# Side-chain changes in a nanobody directed at Naegleria EF1B

The target was the translation elongation factor EF1B beta/delta subunit guanine nucleotide exchange domain-containing protein from Naegleria.

Target sequence, possibly a single domain of the protein: MAPKITKSQLILLVKPDLPDGPEDETAEQMNQRMDQHLADLEKRIRDISIEFLEWGEIRKEDFAFGLKVLRVVATIHDDSKVSLDKVTGLFYNEEEDEPVMEGVSSCEVEAWNKL

Starting nanobody, numbered sequentially along the chain: QVQLVESGGGLVQAGGSLRLSCAASGFTSGFLIMAWYRQAPGKEREWVAAILSGDRSKKYADSVKGRFTISRDNAKNTVYLQMNSLKPEDTAVYYCYVDRRGSYWGQGTQVTVSA

Modelled complex:
Amino acid sequence: MAPKITKSQLILLVKPDLPDGPEDETAEQMNQRMDQHLADLEKRIRDISIEFLEWGEIRKEDFAFGLKVLRVVATIHDDSKVSLDKVTGLFYNEEEDEPVMEGVSSCEVEAWNKL
Amino acid sequence: QVQLVESGGGLVQAGGSLRLSCAASGFTSGFLIMAWYRQAPGKEREWVAAILSGDRSKKYADSVKGRFTISRDNAKNTVYLQMNSLKPEDTAVYYCYVDRRGSYWGQGTQVTVSA
């Protein structure tokens, strides 16, 4: 019987840390700046290459009050050196309570599914 | 870790004013959202006003626009809700809310507006 390779799907909410804009910024200008910030984060996430980690869909998602977050799907191989904590640690350091990826305020697990 | 303490509630006559305060502690860096919610007896909790990280504009529910003002004192890590032209329908328990690596709620402060 061949070994079964098991995988887990992670759904992460990557919340931005958006710097304050100009004092006279309009709501539309703020939304555009937020959208660009999230697009830059998506590109940096896609540029991360780690064995046993595959990025799936990444999309902007409405969170609250017009604020958007990134919803990030990732697949990891079970029993590899890539764990849930390793993946979330790409964005935020829980022990030091500080961001790892610039422009991120937090990374929260929305779901963890065995495949 | 994150602790929120509301104050400033009380009994006031219609047309009067109150200023609520929410002192936040347990974090050293920014927040994603700081907001006020309220809950009247027999009703669902509803948002009232919010300050978003990176967005200098403030958000208000339609029912309070022009009457309530949310503000923040960064030096004291405190958020305020100035409530003017109060109406009996503003009677509720008012809750401070923070999203900073998760959602946190204060214990609430009662506001009662008499006719």

All structures and binding outcomes described here were computed predictions, and none was measured experimentally.

## 1. Ala50Lys and Ser53Thr

Both changes lay in the nanobody's CDR2, where Ala50 rested against target Phe65 and Ser53 grazed target Asp17 and Leu18. The mutant was predicted to diminish binding greatly, and the starting design remained the parent sequence. No reliable complex emerged. A long, charged lysine may have fitted poorly against the phenylalanine ring, although threonine could also have contributed.

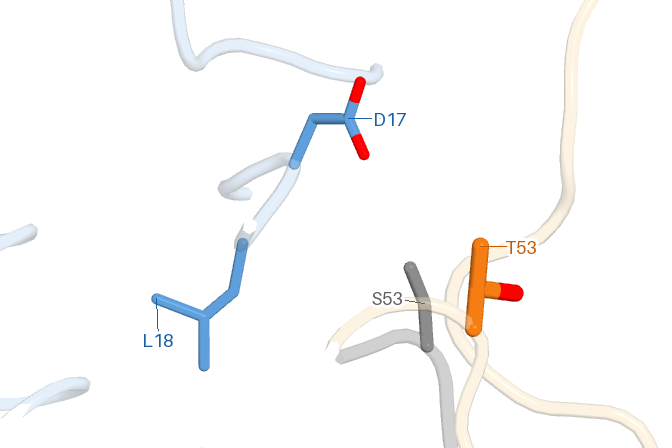
Ser53Thr beside target Asp17 and Leu18, with the old side chain in gray, the new one in orange and target residues in blue. Throughout, dashed lines are the polar contacts of just the one model drawn; a bond that most other predictions lack is treated as absent in the text.

## 2. Gly54Pro, Arg56Phe and Arg101Asp

In CDR2, the Gly54 backbone hydrogen-bonded to target Leu18 and Arg33, while Arg56 bonded to the backbone of target Gly21 and lay against Glu23. In CDR3, Arg101 contacted target Tyr92 and Ser106 and formed salt bridges with Glu94 and Asp97.

Together the changes were predicted to diminish binding sharply, leaving no dependable pose. Aspartate probably met repulsion from the acidic partners of the old arginine, and proline, which is rigid and lacks an amide hydrogen, may have disturbed the backbone bonding.

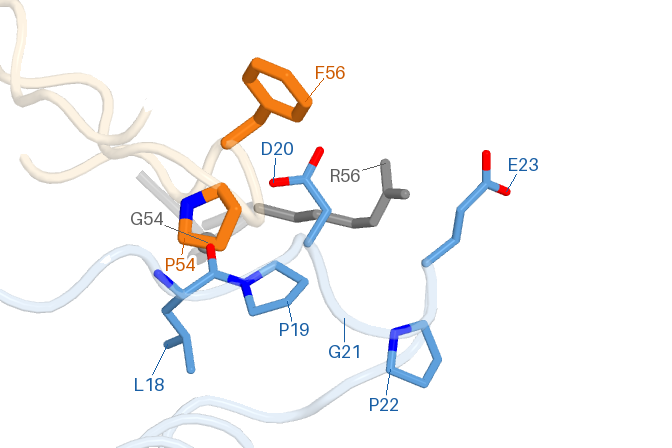
Arg56Phe and Gly54Pro, laid onto the parent pose beside target Leu18 through Glu23.

## 3. Ser53Asn, Gly54Pro and Asp99Ser

Ser53 and Gly54 faced the target loop around Leu18. Asp99, in CDR3, paired with target Lys15 and touched Phe63, but also sat near the similarly charged Glu108. This combination was also predicted to diminish binding greatly, and the nanobody could not be placed with confidence. Any relief of repulsion was perhaps outweighed by removal of the salt bridge or distortion of CDR2.

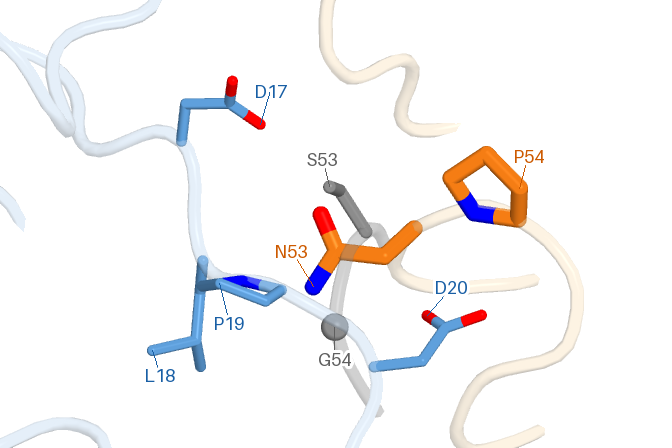
Gly54Pro and Ser53Asn, superimposed on the parent pose near target Asp17 through Asp20.

## 4. Leu32Ala, Leu52Ile and Arg100Lys

Leu32, in CDR1, contacted target Lys15, Phe63 and Leu67. Leu52, in CDR2, lay against target Phe65 and Leu67, and Arg100, in CDR3, formed a salt bridge with target Asp97. The mutant was predicted to boost binding and became the parent sequence.

Ala32 only brushed the target, while Ile52 retained the hydrophobic contacts of leucine. Lys100 kept the salt bridge and added hydrogen bonds to target Tyr92 and, through its backbone, Ser106. Nanobody Thr28 also gained a bond to the backbone of target Asp97. A smaller residue at position 32 may have let the loops settle closer, but no change was tested alone.

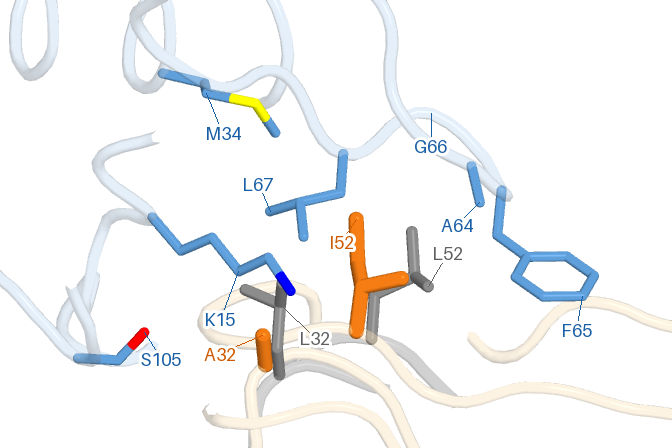
Leu52Ile and Leu32Ala with target Lys15, Phe65, Leu67 and Ser105.

## 5. Ile52Met and Gly54Thr

In the new parent sequence, Ile52 sat against target Phe65 and Leu67, and the Gly54 backbone bonded to target Arg33. Replacing both was predicted to diminish binding severely. With no trustworthy pose, the cause was uncertain: branched threonine may have resisted a turn that glycine allowed, or flexible methionine may have fitted less snugly.

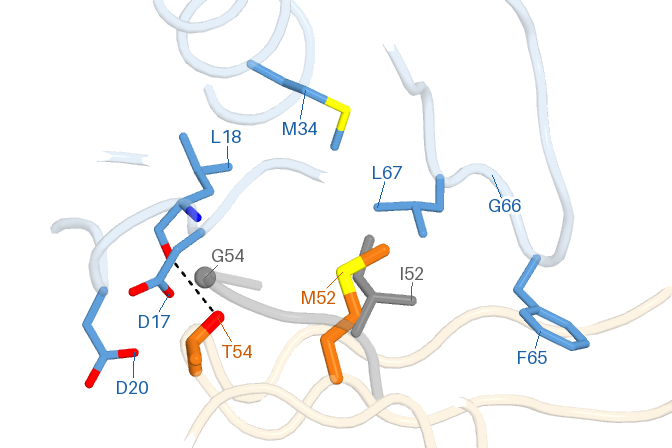
Ile52Met and Gly54Thr near target Leu18, Asp20, Phe65 and Leu67.

## 6. Ser53Arg and Lys100Arg

Ser53 now hydrogen-bonded to target Asp17 and the Leu18 backbone, while Lys100 engaged target Tyr92, Asp97 and Ser106. Arginine at both sites was predicted to diminish binding greatly, and no convincing complex formed. Because the starting design had accommodated Arg100, the added bulk at position 53 was the likelier cause.

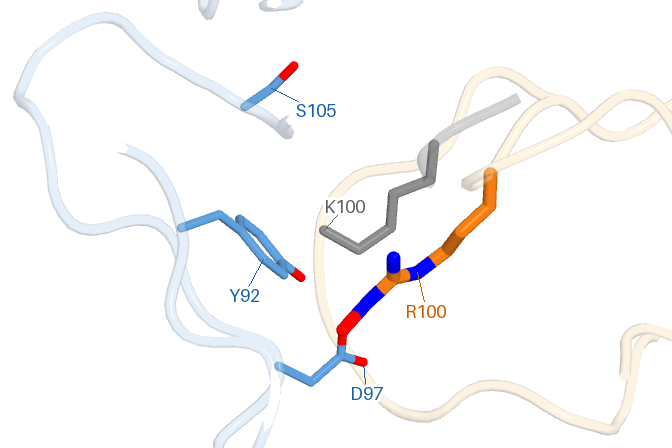
Lys100Arg with target Tyr92, Asp97 and Ser105.

## 7. Ile52Leu, Ser53Arg and Ser103Glu

Ile52 contacted target Phe65 and Leu67, Ser53 bonded to target Asp17 and Leu18, and Ser103, in CDR3, had no persistent partner. The changes were predicted to diminish binding by a wide margin.

Arg53 formed a salt bridge with target Asp17, Leu52 exchanged target Phe65 for Leu18, and Glu103 remained unengaged. CDR2 gained hydrogen bonds to target Leu18 and Asp20, but the links from nanobody Gly54 to target Arg33 and from nanobody Asp55 to target Met30 disappeared. The new charge pair apparently did not compensate for the rearranged loop.

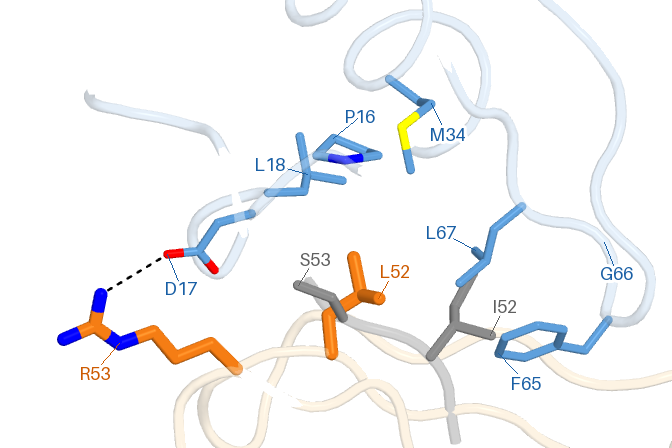
Ile52Leu and Ser53Arg beside target Asp17, Leu18, Phe65 and Leu67.

## 8. Thr28Val, Ser29Trp and Gly54Asn

In CDR1, Thr28 hydrogen-bonded to target Asp97 and Ser29 to target Tyr92, while in CDR2 the Gly54 backbone bonded to target Arg33. The mutant was predicted to diminish binding steeply and yielded no reliable pose. Removing the CDR1 hydroxyls plausibly cost hydrogen bonds. Every mutant replacing Gly54 had also fared badly, suggesting a need for its flexibility, although other changes always accompanied it.

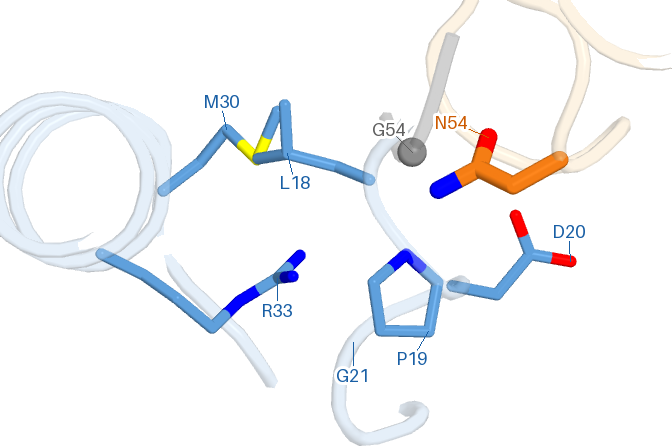
Gly54Asn, laid onto the parent pose near target Leu18, Asp20, Met30 and Arg33.

## 9. Ser29Asn, Ile52Val and Asp55Gly

Ser29 bonded to target Tyr92, Ile52 touched target Phe65 and Leu67, and Asp55, in CDR2, leaned on target Met30. These changes were predicted to diminish binding greatly. Asn29 merely grazed target Asp97, Val52 reached only target Leu67, and Gly55 scarcely met target Asp20. Nanobody Gly54 also lost its bond to target Arg33. The shortened CDR2 side chains probably left too little surface in contact.

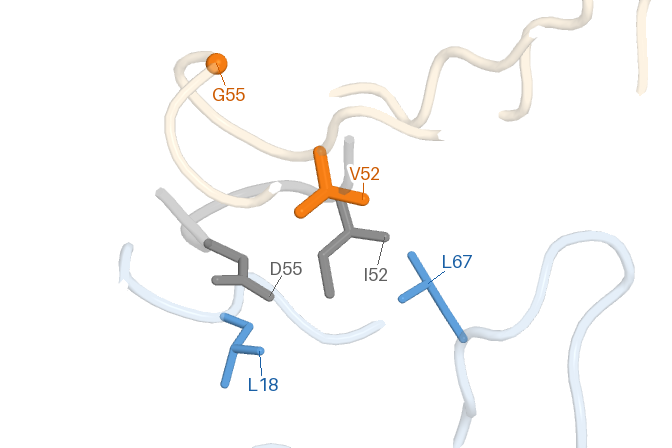
Ile52Val and Asp55Gly near target Leu18 and Leu67, with the parent nanobody laid onto the new pose.

## 10. Ala32Tyr, Ile33Trp and Ser53Arg

Ala32 lightly touched target Lys15, Leu67 and Ser105, and its CDR1 neighbour Ile33 lay on target Phe63, Phe65 and Leu67. Ser53 bonded to target Asp17 and Leu18. The larger side chains were predicted to diminish binding, and the parent sequence was retained.

Trp33 kept the isoleucine contacts and extended to target Lys15, Pro16 and Val69. Arg53 paired with target Asp17, whereas Tyr32 found no stable partner. The nanobody shifted, separating its Ile52 from target Phe65 and losing hydrogen bonds to target Arg33 and Asp97. Local gains seemed to come at the expense of the overall fit.

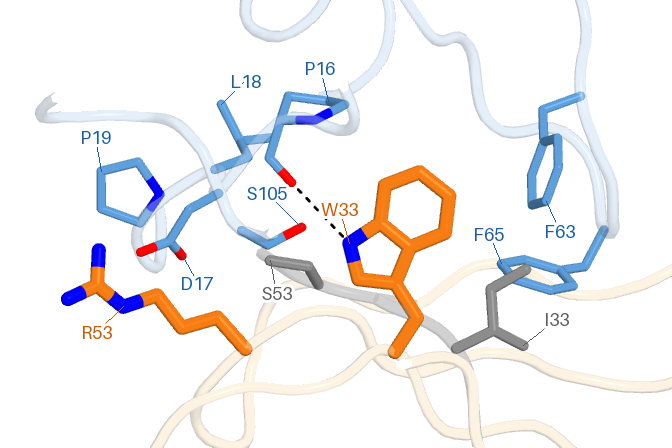
Ile33Trp and Ser53Arg with target Pro16, Asp17, Phe63 and Phe65.

## 11. Ser53Ala and Arg56Tyr

Ser53 bonded to target Asp17 and Leu18, while Arg56 lay along target Asp20 and Glu23 and bonded to the Gly21 backbone. This pair of changes was predicted to boost binding and was carried forward.

Tyr56 nestled among target Leu18, Met30, Arg33 and Met34 and hydrogen-bonded to the Met30 backbone. Ala53 touched target Pro16, and nanobody Ala53, Asp55 and Tyr56 all bonded backbone to backbone with target Leu18. Some contacts were lost, including the bond from nanobody Gly54 to target Arg33. The aromatic ring probably suited the largely nonpolar surface between the target's loop and helix, while alanine may have let the backbones approach.

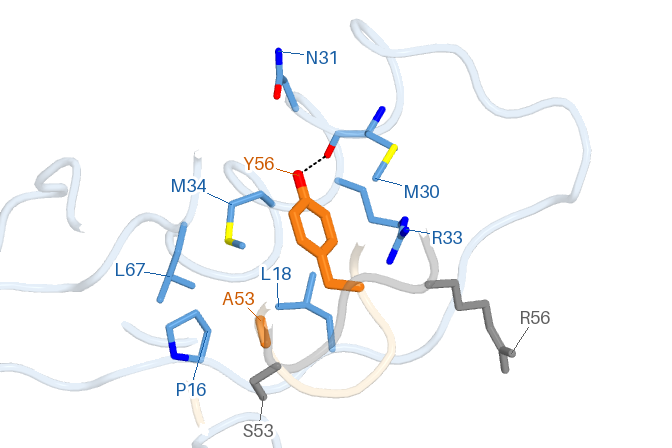
Arg56Tyr and Ser53Ala among target Pro16, Leu18, Met30, Arg33 and Met34, with the parent nanobody laid onto the new pose.

## 12. Ser29Asn, Asp99Glu and Lys100Val

Ser29 now only skimmed the target around Tyr92 and Asp97. Nanobody Asp99 paired with target Lys15 near Phe63 and Glu108, and Lys100 engaged target Tyr92 and Asp97. The mutant was predicted to diminish binding sharply, with no credible pose. Valine could not supply the salt bridge of lysine, and the longer glutamate may have misplaced its charge between target Lys15 and Glu108.

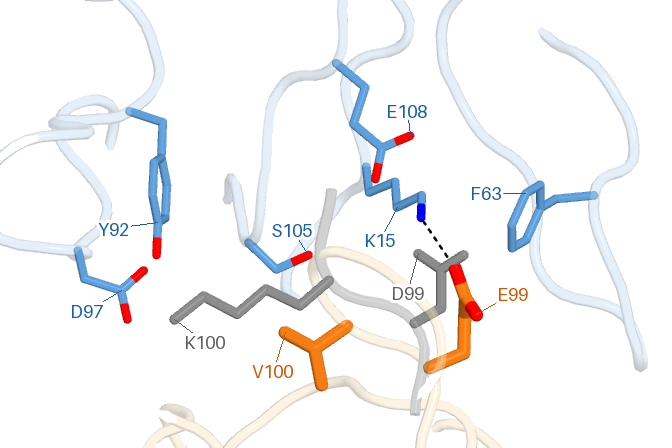
Asp99Glu and Lys100Val with target Lys15, Phe63, Tyr92, Asp97 and Glu108.

## 13. Ser57Ala and Lys100Arg

Ser57, in CDR2, made glancing contact with target Met30, and Lys100 bonded to target Tyr92 and paired with Asp97. The changes were predicted to boost binding, and both entered the parent sequence.

Ala57 remained peripheral. Arg100 preserved the hydrogen bond and salt bridge and also paired with target Glu94, probably because its broad guanidinium group could span the acidic side chains. This offered the likelier explanation, though alanine could have contributed, and it supported the suspicion that Ser53Arg had harmed mutant 6.

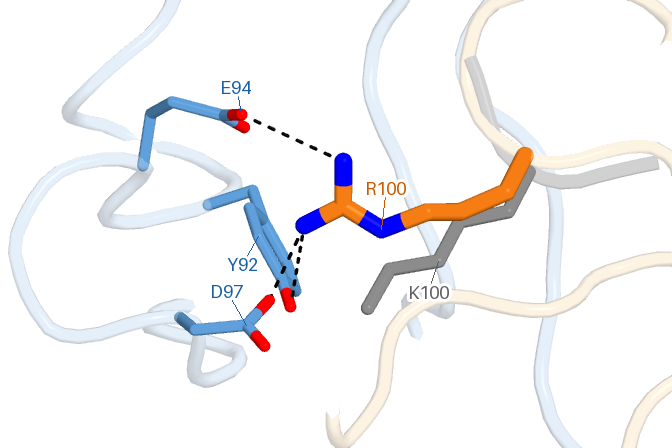
Lys100Arg beside target Tyr92, Glu94 and Asp97.

## 14. Asp55Met and Tyr56Glu

Asp55 made backbone bonds with target Leu18 and Asp20 and rested on Pro19, while Tyr56 lay among target Leu18, Met30, Arg33 and Met34. Their replacement was predicted to diminish binding severely, and no well-defined complex resulted. Glutamate probably suited the largely nonpolar tyrosine site poorly, despite the nearby arginine, and methionine may have altered the CDR2 turn.

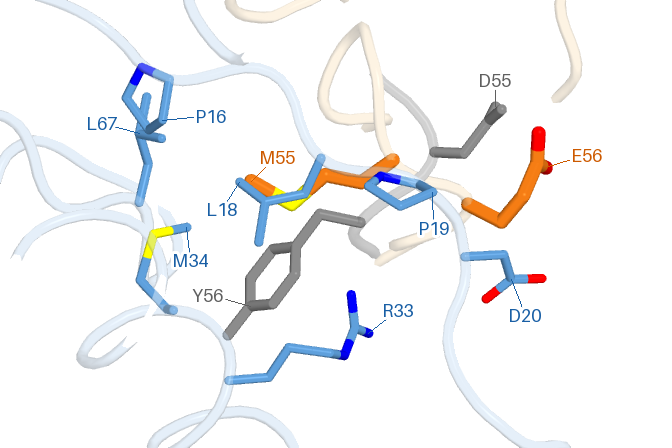
Tyr56Glu and Asp55Met, superimposed on the parent pose near target Leu18, Pro19, Asp20, Arg33 and Met34.

## 15. Tyr56Leu and Ala57Phe

Tyr56 bridged target Leu18 and the helix bearing Met30, which nanobody Ala57 only brushed. The mutant was predicted to diminish binding greatly. Leu56 touched only target Gly21, Phe57 met target Met30 and Gly66, and the CDR2 backbone bonds to target Leu18 were lost. Hydrophobicity alone may have been insufficient at position 56, or phenylalanine may have displaced the loop.

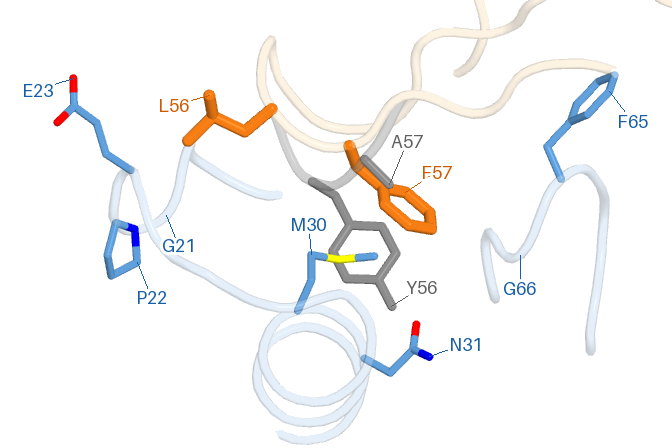
Tyr56Leu and Ala57Phe near target Gly21, Met30 and Gly66, with the parent nanobody laid onto the new pose.

## 16. Thr28Gly and Ala32Phe

Thr28 bonded to target Asp97 through both backbone and side chain, and Ala32 rested on target Lys15. These CDR1 changes were predicted to diminish binding steeply and were not retained.

Gly28 kept only the backbone bond. Phe32 spread across target Lys15, Pro16, Phe63, Leu67 and Val69, and CDR3 gained bonds to target Glu108, but nanobody Ala53 and Asp55 lost their backbone pairing with target Leu18. As in mutant 10, bulk in CDR1 appeared to unseat CDR2.

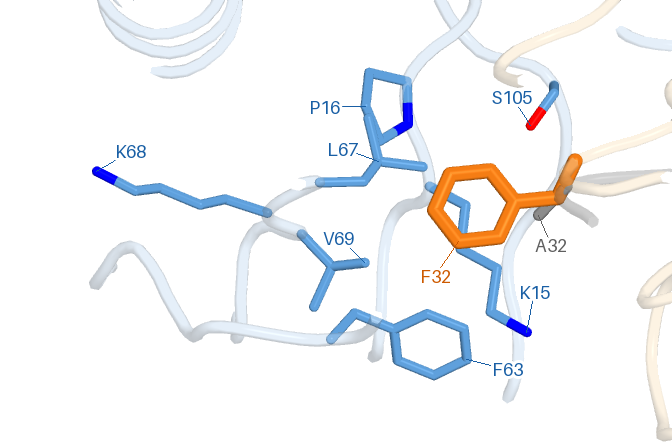
Ala32Phe among target Lys15, Pro16, Phe63, Leu67 and Val69.

## The resulting design and the target's preferences

Mutant 13 was the best design overall, with a confidently modelled interface. Its net changes, Leu32Ala, Leu52Ile, Ser53Ala, Arg56Tyr and Ser57Ala, were together predicted to boost binding greatly over the start. Position 100 had returned to arginine.

Final sequence: QVQLVESGGGLVQAGGSLRLSCAASGFTSGFAIMAWYRQAPGKEREWVAAIIAGDYAKKYADSVKGRFTISRDNAKNTVYLQMNSLKPEDTAVYYCYVDRRGSYWGQGTQVTVSA

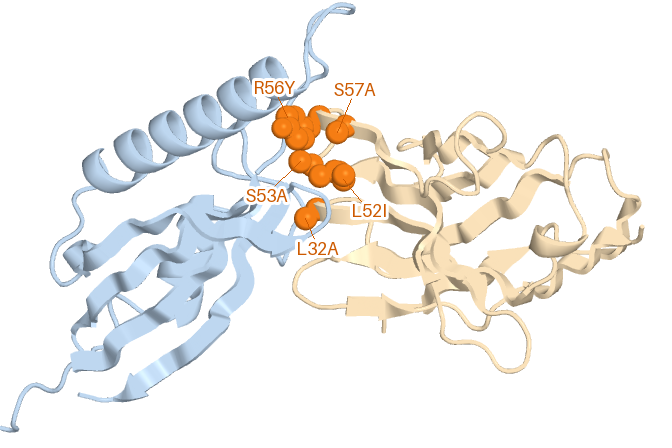
The final complex, with the target in pale blue, the nanobody in pale orange and side chains differing from the start as orange spheres.

The predictions favored hydrophobic cover for target Phe63, Phe65 and Leu67, supplied by nanobody Ile33, Trp47, Ala50 and Ile52, with a small residue at position 32. In CDR2, they favored a compact Ala53, Gly54 and Asp55 turn paired with the backbone of the target's Leu18 loop, followed by Tyr56 against the target helix.

Charge and hydrogen bonding completed the modelled interface. Nanobody Asp99 paired with target Lys15, and nanobody Arg100 and Arg101 faced the acidic target loop containing Glu94 and Asp97. The small hydroxyl-bearing Thr28 and Ser29 of CDR1 bonded to target Asp97 and Tyr92.

The predictions disfavored mutants that put bulk at nanobody positions 32, 33, 50 or 53, replaced Gly54 or Tyr56, or removed CDR3 charges. Since every mutant combined changes, these individual preferences remained inferences. Added contacts from a large side chain were favored only when CDR2 stayed seated against both the target loop and the adjoining helix.